# Fitting a helical minibinder to an oily patch with polar edges

How does a small, soluble protein cover a patch of leucines, isoleucines and phenylalanine while also satisfying the tyrosines, serines and charges around it? That is the problem posed by this site on a cyanobacterial beta-lactamase hydrolase-like, phosphatase-like domain-containing protein. Every structure and binding outcome here comes from computation, not measurement.

Target sequence: MSLSIRNISDLISVAGQPDPNQFESLASQGFRSVINLRPYAEPGATAEDQHRIESLGLPYVHLPITYSEITPSVIDSAVQQVHSLPKPLLIYCKSSLRAILLSLFYEITYQYQTSRASAAK

Starting binder: MTEEERKKLKKKAREFAKIFREAVRDDGSEDDYDHVLSWLRFIREYRDNDPVIDFLYDLLKENRQ

Predicted starting complex, target first:
């Protein structure tokens, strides 16, 4: 099955779980870093994704988030991680919904909120 | 906030609403949609009524009905 990547902005894209053979195309598409939101206990999640991604020269962050653990402090910490990584960034989980939520909060914090929280002068 | 800024924020909220609806349609479930709504409602309290979150929550709640 092909991977459906949704472009949130020119900085952030989101996807569901990639197949092992789809990670090579991430580098060729110009992604500079990857976040995995899936806890390893989640069915179908695998720690092997880290090695595959890093062998392509891409920074990988495992940032496990479940719907039951989503609190303001978890979101704020996750948004800071998104901010710190090279862009374009791919964020993935099982079906992309958690990734879309995180990208929304990143966009609110850094991209289209007025500059009061992140004034870069 | 100017009317023009408000219009831009509403446009951004509509773009996210479309993305959420497409993701639910393609790979999600109605339970996942309810989780997104709960997130947005919860976060509105902490982000001082951010207009994008307000507009998005209203759009997704309306579409749910």
């Amino acid at each position: 099955m092909s991977l459906s990547i949704r472009n949130i902005s020119d900085l952030i894209s989101v996807a569901g779980q990639p197949d092992p053979n789809q990670f090579e195309s991430l580098a060729s598409q110009g992604f500079r870093s990857v976040i995995n939101l899936r806890p390893y206990a989640e069915p179908g999640a695998t720690a092997e994704d880290q090695h595959r991604i890093e062998s392509l020269g891409l920074p990988y962050v495992h940032l496990p988030i479940t719907y039951s653990e989503i609190t303001p402090s978890v979101i704020d910490s996750a948004v800071q991680q998104v901010h710190s990584l090279p862009k374009p960034l791919l964020i993935y989980c099982k079906s992309s919904l958690r990734a879309i939520l995180l990208s929304l909060f990143y966009e609110i914090t850094y991209q289209y909120q007025t500059s009061r929280a992140s004034a870069a002068k | 906030m100017t009317e023009e800024e408000r219009k831009k924020l509403k446009k951004k909220a509509r773009e996210f609403a479309k993305i959420f609806r497409e993701a639910v349609r393609d790979d999600g479930s109605e339970d996942d949609y309810d989780h997104v709504l709960s997130w947005l409602r919860f976060i509105r309290e902490y982000r001082d009524n951010d207009p994008v979150i307000d507009f998005l929550y209203d759009l997704l709640k309306e579409n749910r009905q």

The binder has three helices. They lie across the target's Leu97, Ile100, Leu101, Leu104, Phe105 and Ile108, with the target's Arg6, Tyr67 and Tyr112 around the margins. Each round mutates the running best, initially the starting binder, and is compared with it.

## The hydrophobic centre and its borders

What happens in round 1, with Phe20His and Tyr46Ser? Phe20, in helix 1, rests on the target's Ile100 and Leu101, and Tyr46, in a loop, on its Pro72.

Computed binding goes down, and the starting binder stays. His20 only grazes the target's Leu97 and Ile100, and Ser46 has no stable partner. Both replacements are smaller and more polar, so lost hydrophobic cover is a likely cause, though either could be responsible.

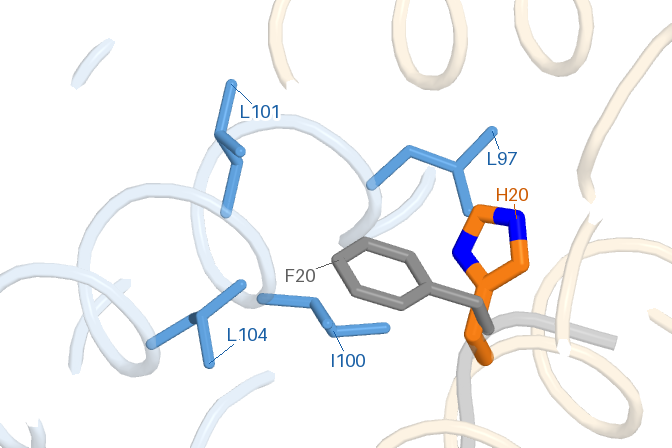
Phe20His near the target's Leu97, Ile100, Leu101 and Leu104, with the old side chain gray, the new one orange and target residues blue. In every panel, a dashed line is a polar contact in that particular model; some don't hold up in repeat predictions, and the text doesn't count them.

How do Leu9Asn and Ile43Phe fare in round 2? Leu9, in helix 1, touches the target's Tyr112, while Ile43, in helix 2, meets its Ile75 and Phe105.

The pair comes out ahead in the prediction and becomes the running best. Asn9 still lies against Tyr112 and adds a hydrogen bond to it. Phe43 keeps the old partners and reaches the target's Ile70, while binder Trp39 loses Ile75 and Phe105. The larger ring may fill this hydrophobic corner better, but neither mutation is tested alone.

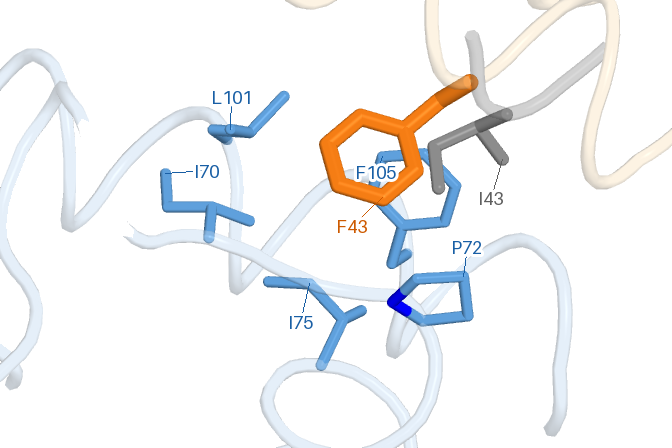
Ile43Phe among the target's Ile70, Pro72, Ile75, Leu101 and Phe105.

Round 3 brings Glu5Asp and Ile19Pro to helix 1. Glu5 merely brushes the target's Thr114, whereas Ile19 sits on its Ile8 and Ile100. What follows?

Computed binding goes down, so both are dropped. Asp5 makes no lasting contact, Pro19 keeps only Ile8, and binder Phe16 also loses Ile100. Proline lacks the backbone NH that a helix needs, making it the likelier culprit.

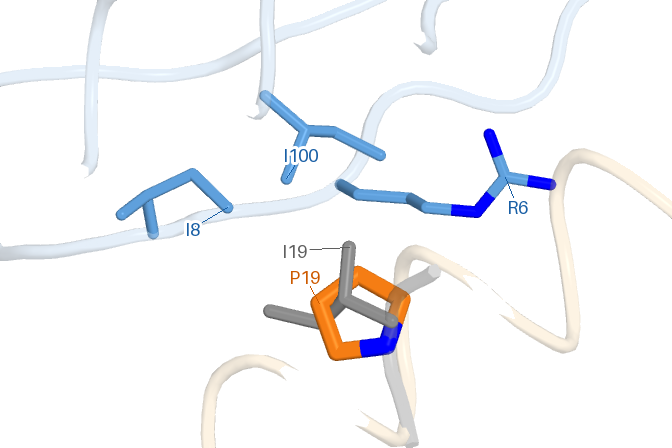
Ile19Pro beside the target's Arg6, Ile8 and Ile100.

What does Trp39Ile do in round 4? The helix 2 tryptophan now contacts the target's Tyr67, Ile70, Leu97 and Leu101.

Computed binding goes up, and Ile39 is carried forward. It keeps those partners except Leu97. Elsewhere, binder Asp27 gains a salt bridge to the target's Arg6 and binder Val52 meets Ile108, while the loop after helix 2 loses hydrogen bonds. Perhaps a compact side chain lets the helices settle better now that Phe43 lies one turn away.

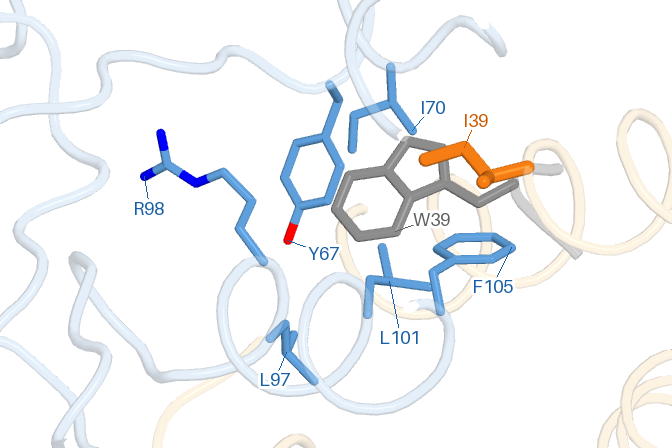
Trp39Ile with the target's Tyr67, Ile70, Leu97, Leu101 and Phe105.

## Helix 3 and the polar rim

What comes of Asp50Gly and Leu56Lys in round 5? Asp50, in the loop before helix 3, leans on the target's Ile108, and Leu56, within that helix, covers its Leu104.

Computed binding goes down sharply, and the pair is discarded. Neither new residue holds a contact, and binder Ala23, Val36 and Ile53 lose the target's Leu97, Leu101 and Phe105, respectively. A charge facing leucine, a loosened loop, or both may unsettle the whole interface.

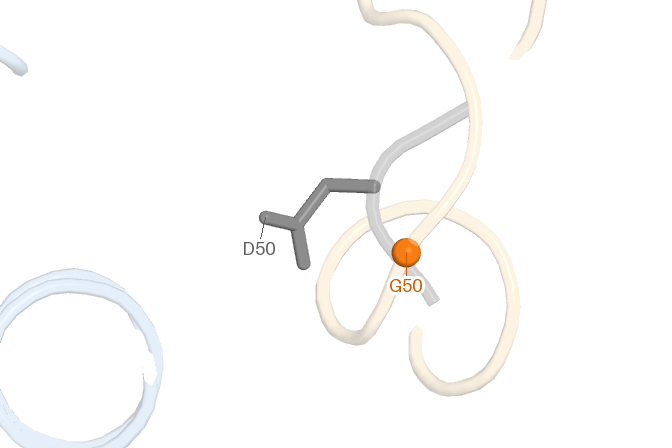
Asp50Gly, with the earlier binder overlaid on the new pose and no target residue near enough to draw.

Round 6 makes Asp32Glu and His35Glu in helix 2, where Asp32 touches the target's Leu97 and His35 its Tyr67. How does the design respond?

It comes out ahead in the prediction and takes over as the running best. Glu32 hydrogen-bonds to the target's Tyr67 and Ser95 while lying against Tyr67 and Leu97, and Glu35 stays on Tyr67. The extra methylene at position 32 plausibly brings the carboxylate within reach of these polar partners, although the gain belongs to the pair.

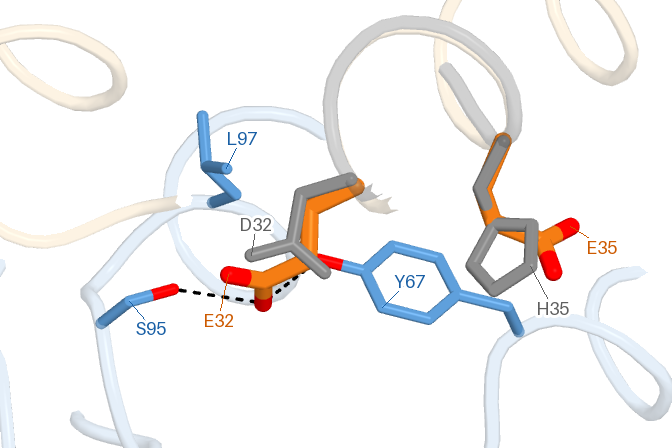
Asp32Glu and His35Glu next to the target's Tyr67, Ser95 and Leu97.

What is the effect of Lys8Arg in round 7? This helix 1 lysine lies against the target's Tyr112 and shares a backbone hydrogen bond with it.

Computed binding holds about level, and Lys8 stays. Arg8 gives up Tyr112 and sits near the like charge of the target's Arg116. Neither seems to cost much, perhaps because this edge is open to water.

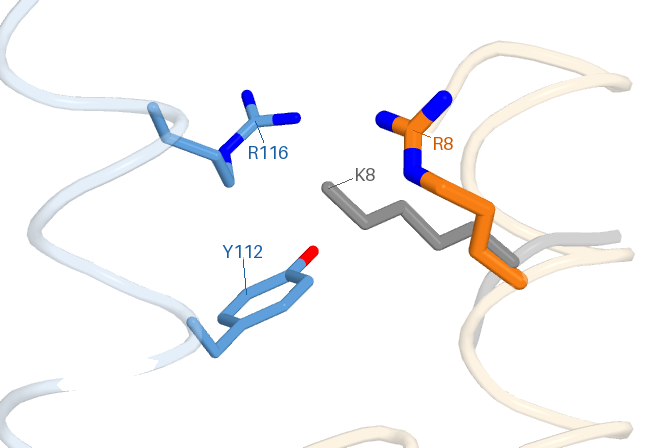
Lys8Arg near the target's Tyr112 and Arg116.

How do Glu22Gln and Tyr46Phe do in round 8? Glu22, in helix 1, scarcely reaches the target's Arg6, and Tyr46 rests on its Pro72.

The prediction is essentially a tie, and neither is kept. Gln22 remains marginal, and Phe46 still meets Pro72, suggesting that this contact needs no hydroxyl.

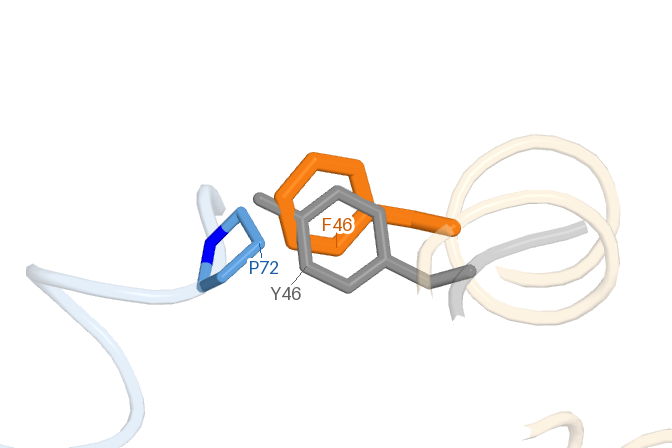
Tyr46Phe against the target's Pro72.

## Along helices 1 and 2

In round 9, what does Val36Ile change for a helix 2 residue that sits on the target's Leu101?

Computed binding barely moves, so valine remains. Ile36 keeps Leu101 and adds the target's Tyr67, while binder Asn9 stops packing against Tyr112. Either branched side chain appears to cover this spot adequately.

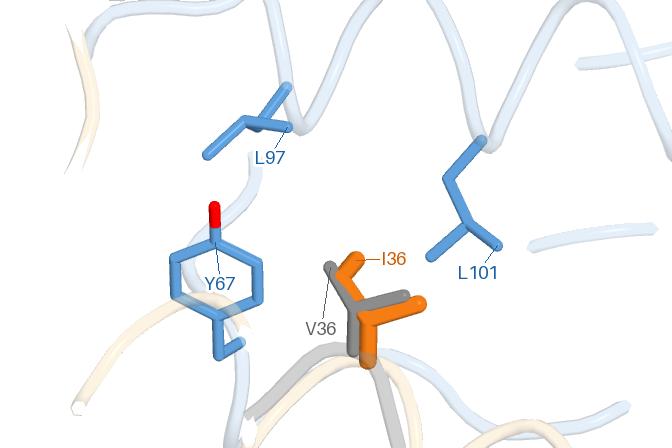
Val36Ile with the target's Tyr67, Leu97 and Leu101.

Round 10 introduces Ala23Asp and Asp27Glu in helix 1. Ala23 touches the target's Leu97, and Asp27 pairs with its Arg6 while resting on Ser95. Which way does the prediction go?

The design comes out behind and is set aside. Asp23 hydrogen-bonds to the target's Ser96 but also presses against Leu97 and Ile100. Glu27 keeps Ser95 and loses the salt bridge, though binder Glu22 forms one with Arg6. Stripping water from a carboxylate beside oily residues may cost more than the hydrogen bond repays, but the mutations are not separated.

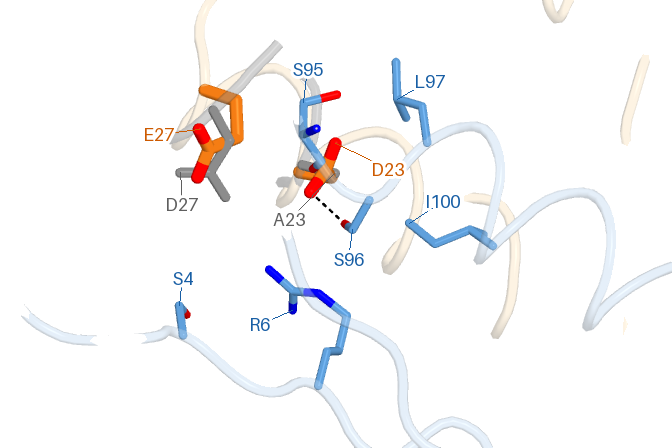
Ala23Asp and Asp27Glu near the target's Arg6, Ser95, Ser96, Leu97 and Ile100.

What about Ile19Phe in round 11, replacing the isoleucine that lies on the target's Ile8 and Ile100?

Computed binding is about the same, and Ile19 is retained. The ring covers the same residues, so its added bulk seems to buy little. Binder Asp27 loses its bridge to Arg6 without an evident penalty.

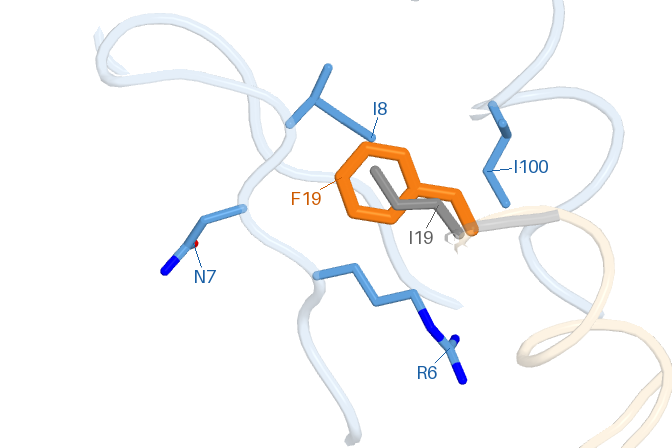
Ile19Phe beside the target's Arg6, Ile8 and Ile100.

## Around Ile108, Ile8 and Tyr112 of the target

Where do Arg47Glu and Ile53Leu lead in round 12? Arg47, in the loop, has no steady partner, while Ile53, in helix 3, contacts the target's Phe105 and Ile108.

The design draws roughly level in the prediction and is not adopted. Glu47 also stays clear of the target, and Leu53 adds Leu104 to the old contacts. Both isomers apparently supply enough hydrocarbon here.

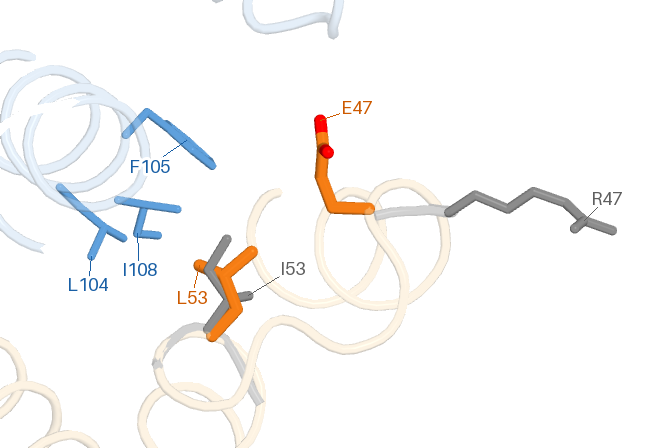
Ile53Leu and Arg47Glu, with the target's Leu104, Phe105 and Ile108.

How does Ile19Trp fare in round 13, again at the position over the target's Ile8 and Ile100?

Computed binding shows no real change, leaving the running best in place. Trp19 keeps both partners and extends to the target's Arg6, whose salt bridge passes from binder Asp27 to Glu22. Binder Asn9 loses Tyr112. Position 19 seems roomy enough for a large ring without rewarding it.

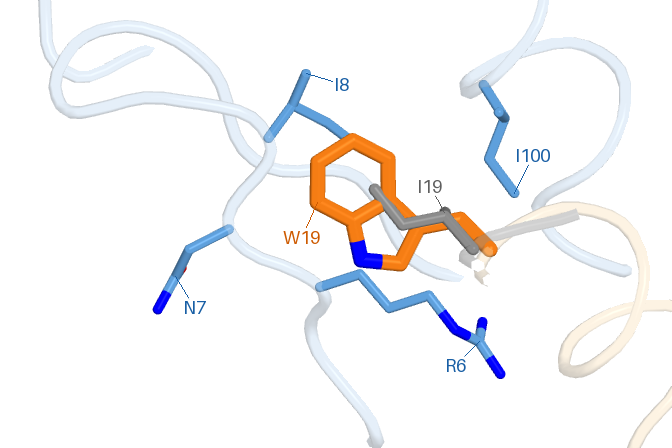
Ile19Trp alongside the target's Arg6, Ile8 and Ile100.

Round 14 combines Lys8Glu with Asn49Lys. Lys8 touches the target's Tyr112, and Asn49, in the loop, has no regular contact. What results?

Predicted binding stays close to where it was, and neither is carried forward. Neither new residue engages the target, and binder Asn9 lets go of Tyr112 too. This end of helix 1 probably contributes little.

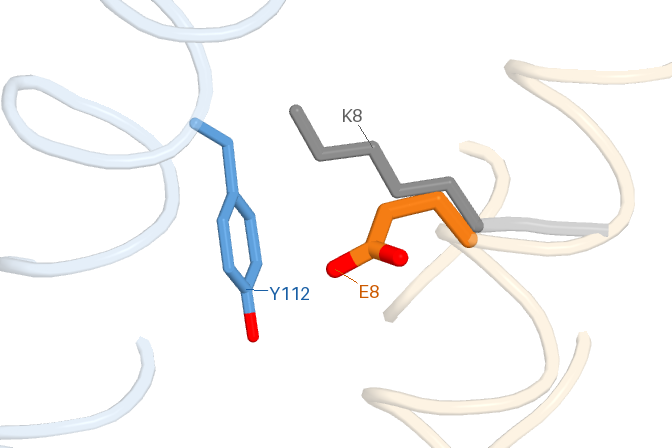
Lys8Glu near the target's Tyr112.

What happens in round 15, when Lys8Glu joins Ile19Phe? The old residues contact the target's Tyr112 and its Ile8 and Ile100, respectively.

The prediction is again about even, and the running best stands. Phe19 lies on the target's Arg6, Ile8 and Ile100, while binder Glu8, Asn9 and Val52 all lose Tyr112. This again suggests that those tyrosine contacts are dispensable.

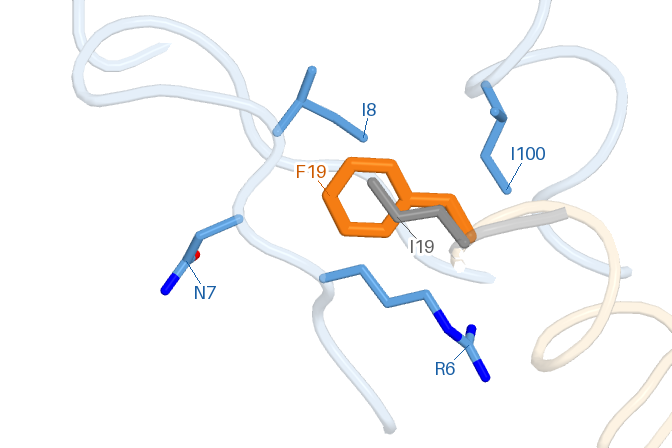
Ile19Phe with the target's Arg6, Ile8 and Ile100.

How do Lys8Tyr and Val52Met perform in round 16? Both old residues touch the target's Tyr112, and Val52, in helix 3, also meets its Ile108.

Computed binding remains much the same, so neither stays. Tyr8 rests on Tyr112 and hydrogen-bonds to the target's Glu107, while Met52 spans Leu104, Glu107 and Ile108. Binder Asn9 loses its hydrogen bond. The contacts do not explain why the wider reach brings no gain.

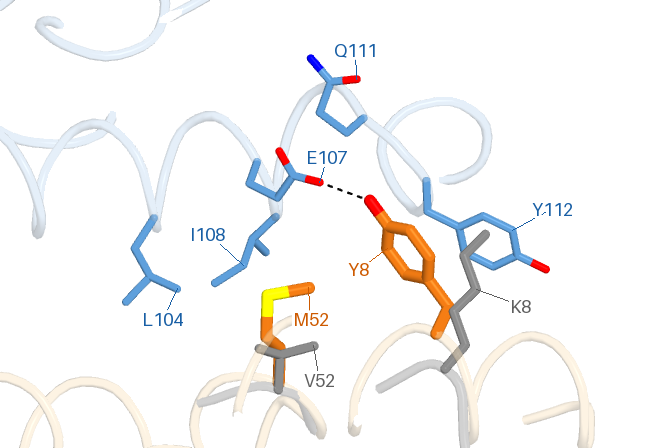
Val52Met and Lys8Tyr around the target's Leu104, Glu107, Ile108 and Tyr112.

What does Val52Lys do in round 17, in place of the valine on the target's Ile108 and Tyr112?

Predicted binding is largely unchanged, and valine is kept. Lys52 only skims Ile108, and binder Ile53 loses the target's Phe105. Position 52 may be peripheral enough for a charge to escape into water.

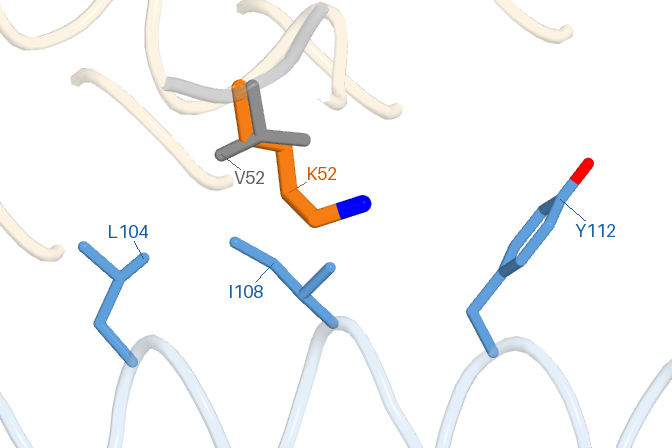
Val52Lys near the target's Leu104, Ile108 and Tyr112.

## The middle of helix 1

Round 18 makes Phe16Tyr and Phe20Ala. Phe16 nestles among the target's Ile8, Ile100, Ser103, Leu104 and Glu107, and Phe20 covers its Leu97, Ile100 and Leu101. What is the outcome?

The pair roughly matches the running best in the prediction and does not replace it. Ala20 hardly reaches the target, but Tyr16 keeps most of its packing and hydrogen-bonds to Glu107 and the backbone of Ser103 and Leu104. Binder Leu40 moves onto Leu101, while Leu56 leaves Leu104. Gains may offset losses, so Phe20 is shown to be neither essential nor expendable.

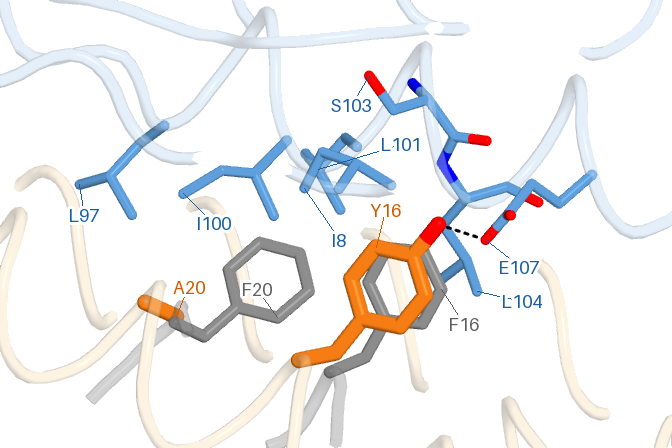
Phe16Tyr and Phe20Ala facing the target's Ile8, Leu97, Ile100, Leu101, Ser103, Leu104 and Glu107.

What follows from Glu22Asp in round 19, shortening a side chain that just brushes the target's Arg6?

Computed binding is about unchanged, and Glu22 stays. Asp22 is similarly marginal, so there is probably little interaction to alter.

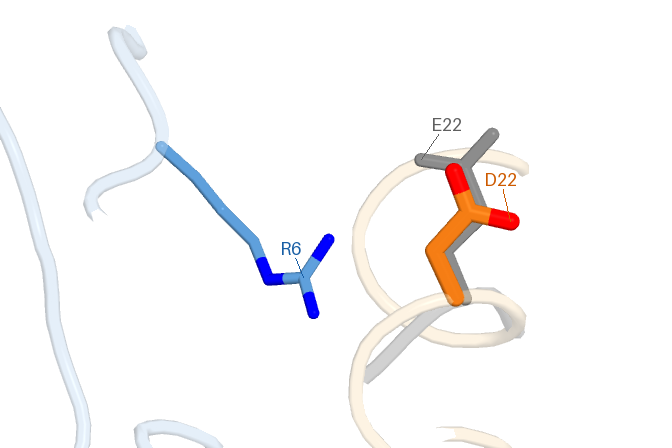
Glu22Asp near the target's Arg6.

## What this target wants from a binder

The best design overall comes from round 6 and carries Leu9Asn, Ile43Phe, Trp39Ile, Asp32Glu and His35Glu. It comes out far ahead of the start in the prediction, with a confidently modelled interface.

Final binder: MTEEERKKNKKKAREFAKIFREAVRDDGSEDEYDEVLSILRFFREYRDNDPVIDFLYDLLKENRQ

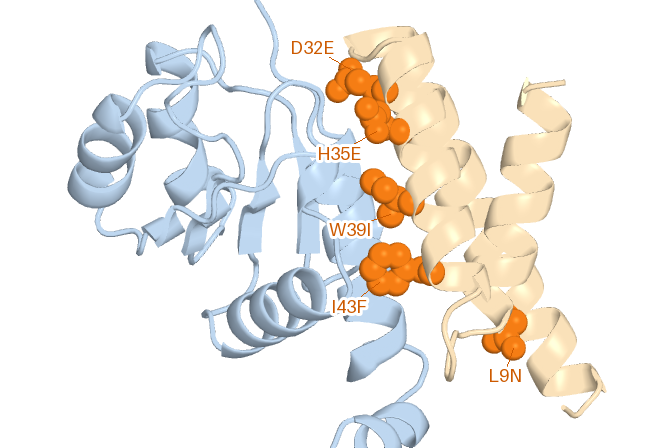
The final complex, with the target pale blue, the binder pale orange and side chains that differ from the start as orange spheres.

The predictions favor a continuous hydrophobic face. Binder Phe16, Ile19 and Phe20 cover the area around the target's Ile100, while Val36, Ile39 and Phe43 run from its Leu101 to Ile75, and Ile53 and Leu56 cover its Leu104, Phe105 and Ile108. Fit seems to matter more than bulk: isoleucine beats tryptophan at position 39 beside Phe43, and larger residues at 19 and 36 add nothing.

At the rim, the predictions favor glutamates at binder positions 32 and 35, with Glu32 reaching the target's Tyr67 and Ser95. An aromatic ring at 46 suits the target's Pro72. Asn9 can hydrogen-bond to the target's Tyr112, but that bond appears optional, and binder positions 8, 22, 47, 49 and 52 tolerate the changes tried.

Although each is tested only in a pair, the choices the predictions advise against are proline at 19, histidine at 20 with serine at 46, aspartate at 23 with glutamate at 27 and, above all, glycine at 50 with lysine at 56.